An isoleucine on a short helix of the target lies at the heart of this site, with the starting binder's greasy side chains gathered around it. The target is an alkaline proteinase inhibitor/outer membrane lipoprotein Omp19 domain-containing protein from Hyphomicrobiales, and the binder is a 78-residue helical minibinder.

Here is the target: MRRLVRVAFSALLLGASGLSLGVSALHAATKPRLVEQTPHNIVSPGSLAGRYRVFRENEKDTGCLVTLESAGRGRAYLSPACRDQGMVIFDPVAWSYSGGWLVLTARGGHQARFELENTGYWVKEAKEGGKPLMLRKIED

And here is the starting binder: QEGGFSPRILKALYLIMKTLRKEALKKGNKRAAALYKKVIKELRIAIKEGSDKRFIRFLRSLSPEDQAELERGVRSFY

In silico complex, binder last:
């Protein structure tokens, strides 16, 4: 069910609690250290948990973070300071890994699928449409 | 505030709708351009009022066809 455009009669949940002020300061001060991930070194779904920097076309760093919490059908959330309009509207709330695909689930139920390239970028599947979108794990 | 569109989401939608309208006009899609113009107007009001109640009522009033067009447009930014 798609929340933002297909709201017919029900109010959507607001997920905006501004608790990530510290993350904004970190982003302004230093570049995050990237974690080396390749298709050959993914051992288990649990190893995918962590923080991911969000990139757009030409590896443009959006300054946004997506956090993948550990555990089965783990929770996901977008950094409150993120200003990438597409990521803000998508509003990720959950993630999973199956068959080589990292899947983010939006608050409204829409899913985005990412495949890991040898460069270390998780790249959104082109068939899903939209703008280019890549994720890369950073150190905690 | 409480209806499902935070100020952050309303502002992001506003910027997306402005881009979509510009693209629709460039392509000569007058129906889409008119729809996005109406959505931009309602978003501007919602942002100024600090309330999404009028915006939600506006969305509910749209035909299924117009709702589908908005969804397509929003998804193009994912």

That isoleucine is Ile89, and the binder meets it with Ala12, Leu13 and Ile16 from its first helix and Tyr78 at its very end. Nearby, binder Arg8 hydrogen-bonds to the backbone of a target loop at Ser79, Pro80 and Cys82. Every gain, loss and tie we discuss is a computational estimate, as is every structure, and none has been measured. At each step, a script changes the binder that scores best so far, which we call the template.

When Phe5Trp is introduced into the template, predicted binding holds steady. Phe5, in the binder's opening loop, has no lasting contact. The larger tryptophan reaches Val5 and Phe9 in the target's N-terminal stretch as the binder moves a little, but that extra hydrophobic contact brings no evident benefit. We keep the starting template.

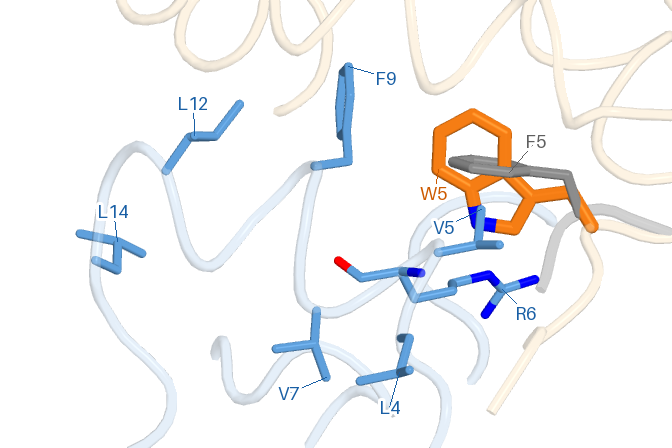
Phe5Trp near target Val5 and Phe9, with the old side chain gray, the new one orange and the target's residues blue. Here and below, any dashes link polar atoms that lie close in one sampled model; the text counts only contacts that most of the models share.

The predicted outcome for Leu13Val/Phe77Tyr, compared with the template, is a loss. In the first helix, the shorter valine gives up target Ile89 and meets target Phe9 instead. In the fourth, Tyr77 keeps the phenylalanine's contacts with target Arg56 and Lys131. Binder Arg8 also loses its bond to Cys82. Thinner cover over Ile89 is a plausible cause, though we cannot separate the two changes.

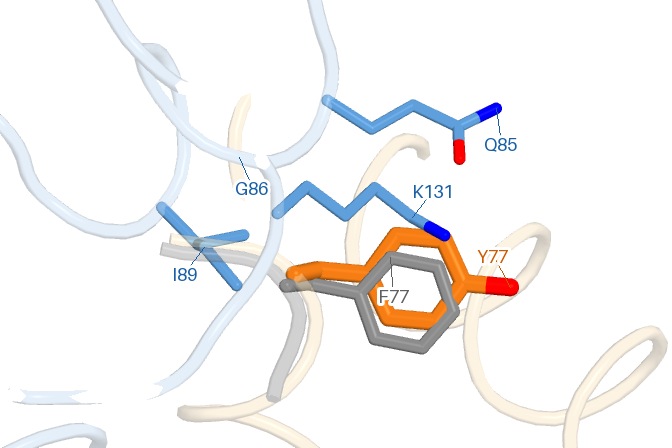
Phe77Tyr beside target Gln85, Gly86, Ile89 and Lys131.

The interaction made by the Gln67Arg variant is predicted to keep the template's strength. Gln67, in the fourth helix, only grazes target Val5, whereas the longer arginine lies against target Leu4. The binder adjusts and its Ala12 leaves Ile89, with no net effect, so the template stands.

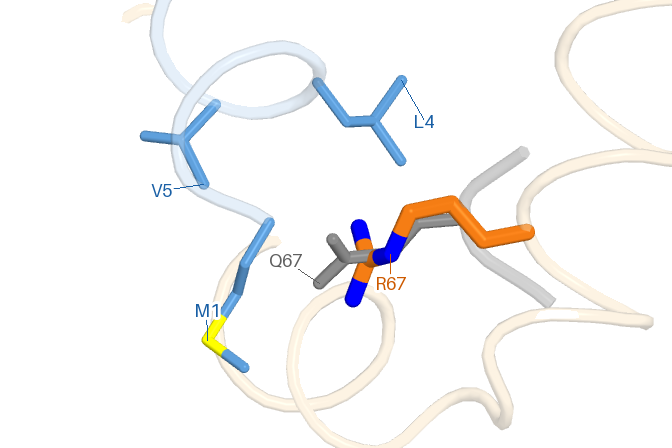
Gln67Arg with target Met1, Leu4 and Val5.

Our model suggests that Arg75Trp hinders recognition of the target. Arg75, late in the fourth helix, rests against target His110. Tryptophan keeps that partner and adds Val7 and Phe90, and binder Tyr78 gains a hydrogen bond to His110. But the binder moves, Arg8 loses its bond to Cys82, and Tyr78 leaves Ile89. The bulky ring may be buying its contacts at its neighbours' expense.

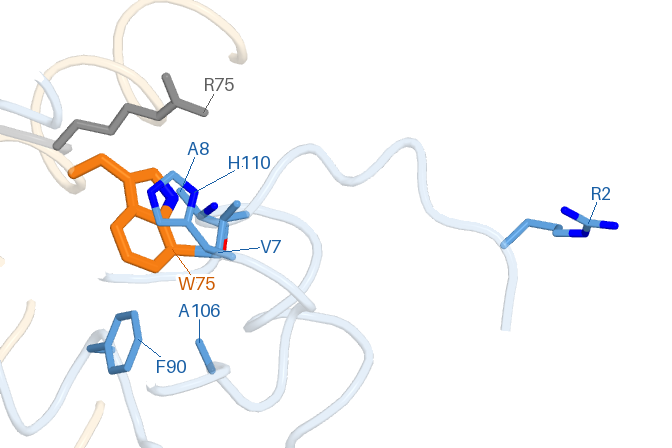
Arg75Trp among target Val7, Phe90 and His110.

If the template is changed by Leu59Tyr, it is expected to bind just as strongly. Leu59, in the third helix, has no regular partner on the target. Tyrosine finds target Phe9, but another contact with that N-terminal stretch again earns nothing, and we leave it behind.

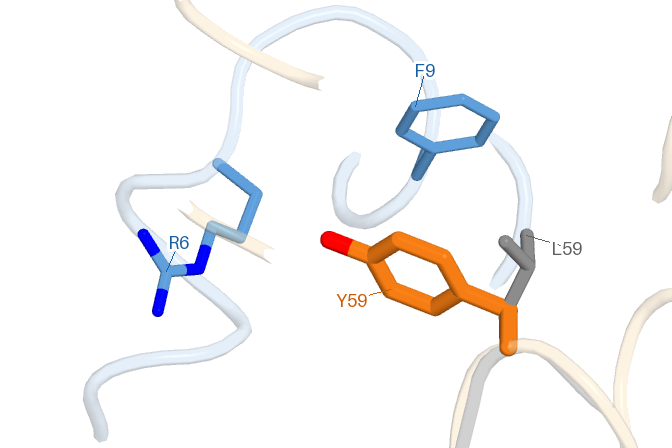
Leu59Tyr near target Arg6 and Phe9.

When Arg75Glu goes into the template, computed binding stays about level. The arginine's contact with target His110 gives way to a light brush with His110 and Gly130. Since even a charge reversal is tolerated, the tryptophan's trouble was probably its bulk more than the missing arginine. The template keeps Arg75.

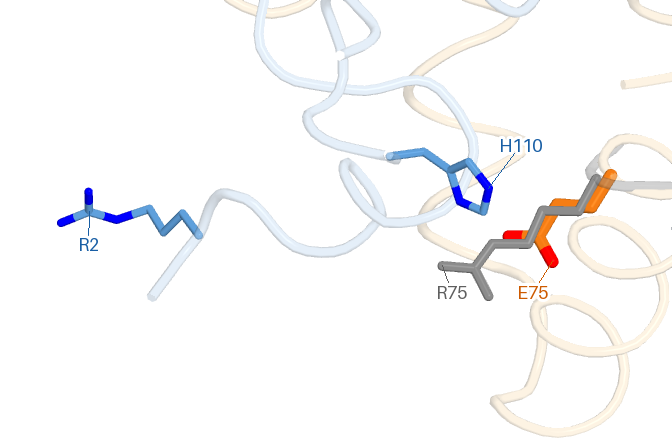
Arg75Glu with target Arg2 and His110.

For Lys38Arg/Tyr78Phe, the predicted outcome against the template is a gain. Position 38, in the second helix, stays clear of the target with either residue. At position 78, the ring trades target Ile89 and His110 for Met87, Ala112, Lys124, Glu128 and Leu133, while keeping Phe90 and its backbone bonds to Arg56 and Lys124. Binder Ser76 loses a backbone bond to Lys131.

Without a hydroxyl to satisfy, the ring can presumably settle into this largely hydrophobic pocket. That is the likelier explanation, although neither change is tested alone. Both go into the new template.

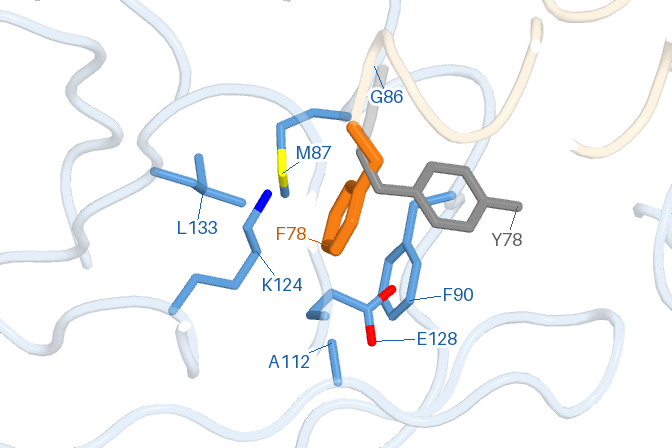
Tyr78Phe surrounded by target Met87, Phe90, Ala112, Lys124, Glu128 and Leu133.

The Phe5Asp/Leu70Lys variant is predicted to form a stronger interaction than the template. Binder Phe5 only skims target Phe9, Leu70 in the fourth helix has no persistent contact, and neither charged replacement engages the target. The binder resettles, bringing its Arg8 close to the similarly charged target Arg83. These contacts do not explain the gain. We carry both changes forward.

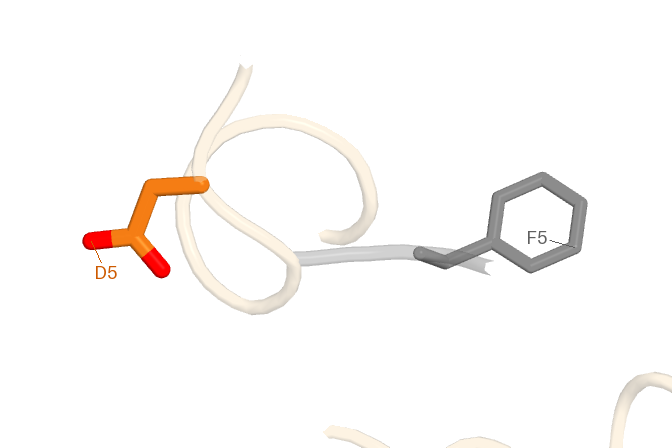
Phe5Asp, with no target residue close enough to be drawn.

Our model suggests that Gly4Arg/Ile16Lys severely hinders recognition. Arg4, in the opening loop, makes only glancing contact with target Val5, where glycine had none. Ile16 lies against target Gln85 and Ile89, but lysine loses both and ends up near the positive Lys131, with the binder docked differently. A charge on this hydrophobic face is the natural suspect, though Arg4 may contribute.

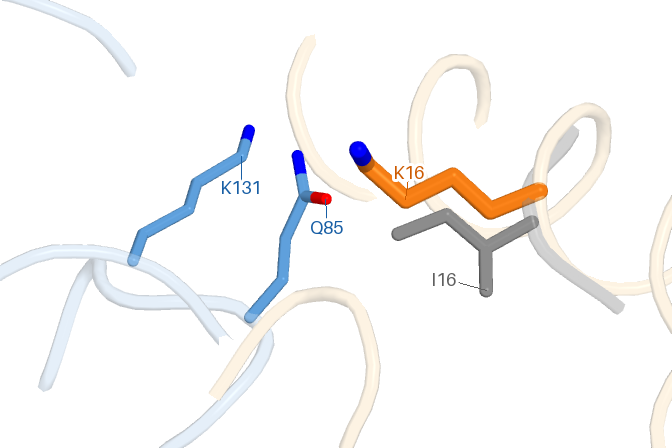
Ile16Lys with target Gln85 and Lys131.

With Ile9Phe, the binder is expected to bind more strongly than the template. Ile9, in the first helix, only brushes target Val88, Ile89 and Asp91. Phenylalanine makes firm contact with Ile89 as the binder adjusts its position. This is a single change, so the credit is its own, and the longer reach of the ring probably improves the cover over Ile89. It becomes the template.

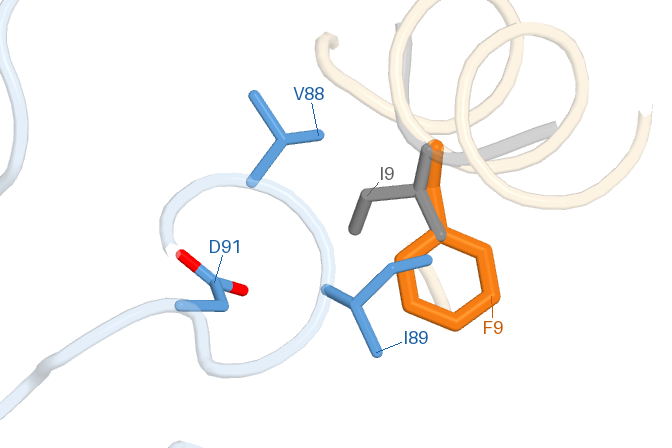
Ile9Phe beside target Val88, Ile89 and Asp91.

When Arg8Ser is introduced, predicted binding falls far below the template's. Arg8, in the first helix, bonds to the target backbone at Ser79, Pro80 and Cys82 and lies along Pro80, Arg83 and Val88. Serine is too short for any of this, and keeps only a faint touch on Val88. The binder slides, and a new contact between its Phe78 and target His110 does not compensate.

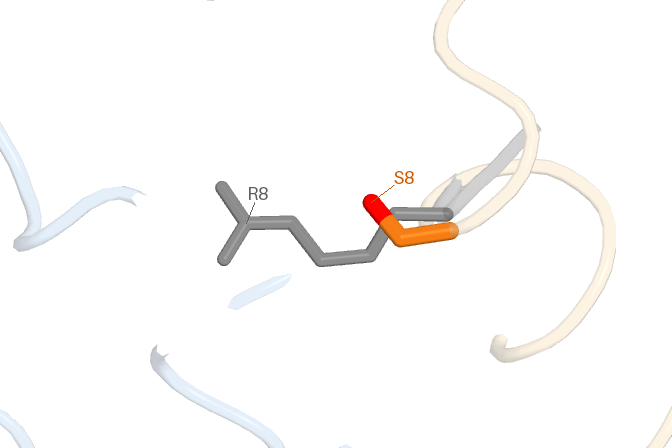
Arg8Ser, with no target residue near enough to appear.

The computed outcome for Ile16Phe/Ser76Leu, relative to the template, is a large loss. Before the change, Ile16 sits against target Gln85 and Ile89, and Ser76 in the fourth helix skirts Gly130 and Lys131. Afterwards, the model cannot place the binder reliably, so we have no new contacts to read. Both replacements are larger, and either could crowd the interface.

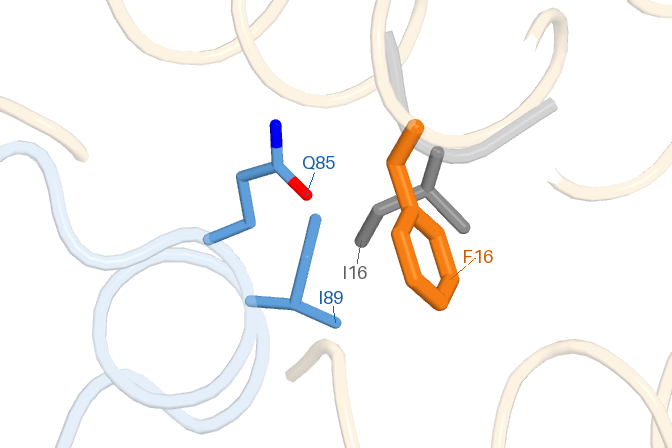
Ile16Phe overlaid on the template's complex, with target Gln85 and Ile89.

The interaction made by the Asp5Phe variant is predicted to match the template's. Neither residue holds a contact with the target, although the binder moves somewhat. Undoing this half of Phe5Asp/Leu70Lys costs nothing evident, which hints that Lys70 mattered more, though the template has since acquired Phe9. Asp5 stays.

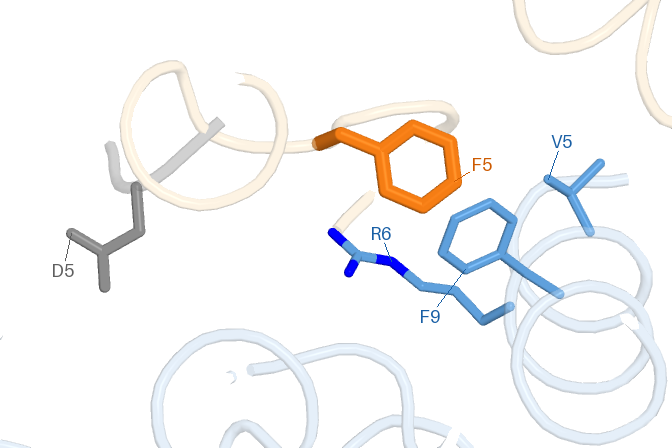
Asp5Phe near target Val5, Arg6 and Phe9.

Our model suggests that Leu13Tyr/Phe77Leu greatly weakens recognition. Tyr13 still meets target Ile89, but Leu77 loses the backbone bond to Arg56 and the close contact with Lys131. The binder repositions, drawing Ala12 off Ile89 and Arg75 off His110. Its Phe9 gains target Asp91 and Arg107, and its Asp52 forms a salt bridge with Arg107, to no avail. Losing the ring at 77 may be responsible, but so may the extra bulk at 13.

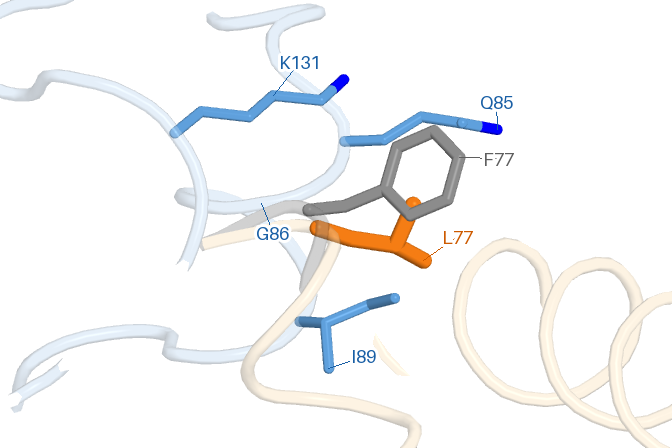
Phe77Leu with target Gln85, Gly86, Ile89 and Lys131.

If we change the template by Gln1Leu, it is expected to bind about as strongly. The binder moves a little, but its first residue has no lasting contact with the target, whether polar or greasy. The template remains as it is.

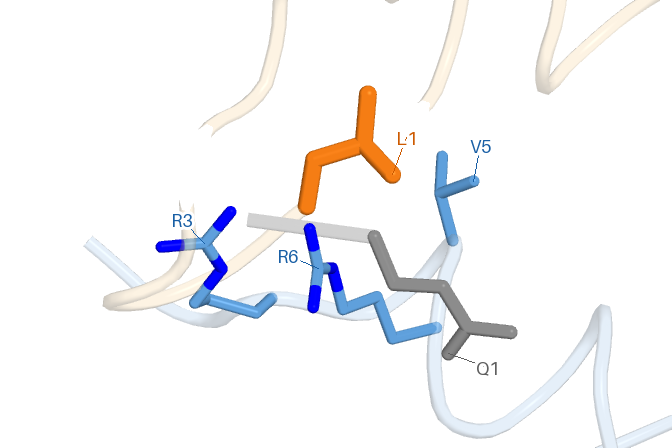
Gln1Leu near target Arg3, Val5 and Arg6.

When Phe77Trp/Phe78Arg is introduced into the template, predicted binding declines sharply. Trp77 stays against target Lys131 but loses the backbone bond to Arg56. Arg78 keeps Phe90 and its own bond to Arg56, and hydrogen-bonds to His110, yet it gives up Met87, Ala112, Lys124, Glu128 and Leu133 as the binder shifts. A charged side chain seems ill suited to that pocket, although the tryptophan may share the blame.

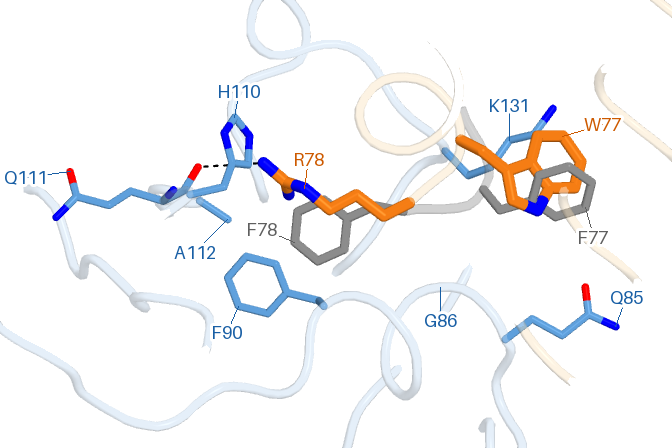
Phe77Trp and Phe78Arg among target Gln85, Phe90, His110, Ala112 and Lys131.

The predicted outcome for Phe9Asp/Leu15Asn, set against the template, is a heavy loss. Both changes make the first helix more polar. Asp9 abandons target Ile89 and bonds through its backbone to Gln85, while Asn15 loses the leucine's slight contact with Gln85. The binder adopts a different orientation altogether. Removing the ring from Ile89 is the likelier cause, given what that ring added earlier.

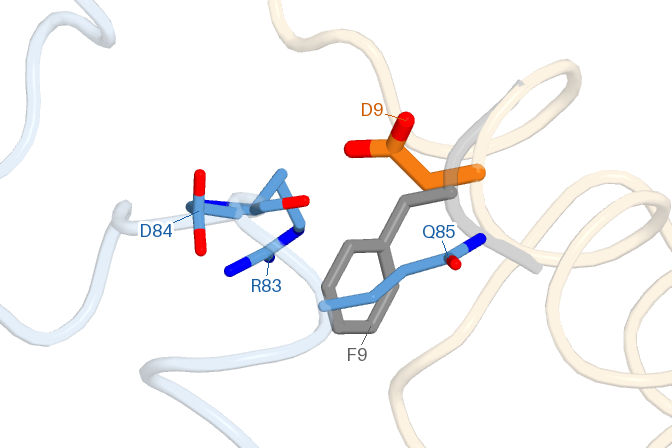
Phe9Asp with target Arg83, Asp84 and Gln85.

The Arg8Ala variant is predicted to lose strength against the template. Like serine, alanine forfeits the bonds to the target loop and only grazes Val88. Binder Phe77 also leaves Lys131, while Arg75 gains a hydrogen bond to target His110 and Phe78 comes to rest against it. The decline is milder than with serine, perhaps because alanine suits a helix better, but both results point to the arginine's reach.

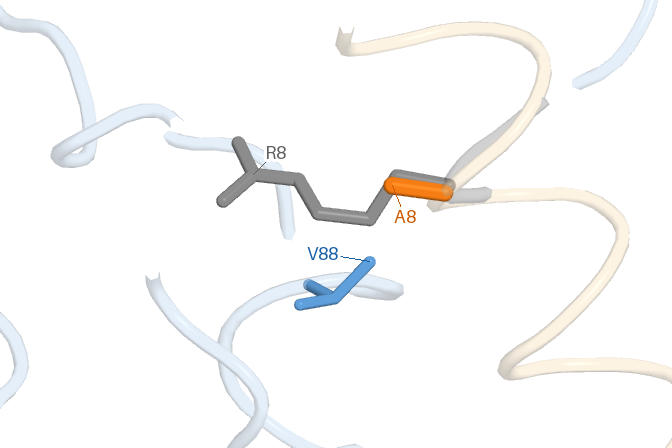
Arg8Ala beside target Val88.

The best design overall is therefore the template we reach with Ile9Phe, carrying Phe5Asp/Ile9Phe/Lys38Arg/Leu70Lys/Tyr78Phe. It is predicted to bind far better than the start, and its interface is modelled with confidence.

Here is its sequence: QEGGDSPRFLKALYLIMKTLRKEALKKGNKRAAALYKRVIKELRIAIKEGSDKRFIRFLRSLSPEDQAEKERGVRSFF

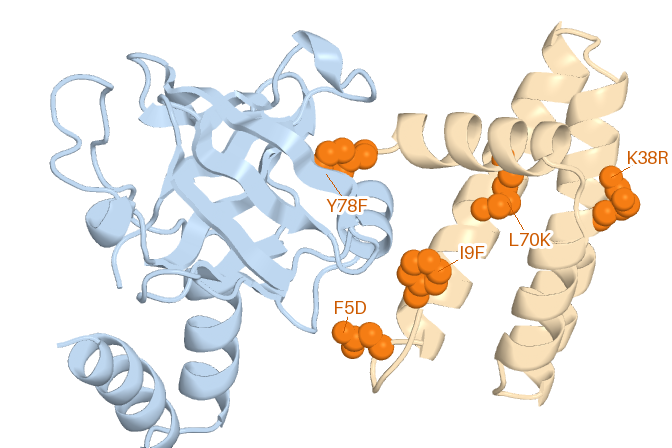
The whole final complex, with the target pale blue, the binder pale orange and the side chains that differ from the start as orange spheres.

So what does this target want? The predictions favor an arginine at binder position 8, long enough to donate hydrogen bonds to the loop backbone at Ser79, Pro80 and Cys82, even with target Arg83 nearby. They favor hydrophobic cover over target Ile89, supplied by binder Phe9, Ala12, Leu13 and Ile16. At the C-terminus they favor Phe77 against target Lys131 and Phe78 in the pocket of Met87, Phe90, Ala112 and Leu133, with the binder's backbone bonding to target Arg56 and Lys124. The evidence for positions 13, 16, 77 and 78 comes from paired changes, so it is less certain.

Binder positions 1, 5, 59 and 67 look permissive, and added contacts with the target's N-terminal stretch bring no predicted gain. What the predictions discourage is a short side chain at 8, a bulky ring at 75, resizing the residues at 13, 16 or 77, and charge at 9, 16 or 78, where the target offers a largely hydrophobic surface.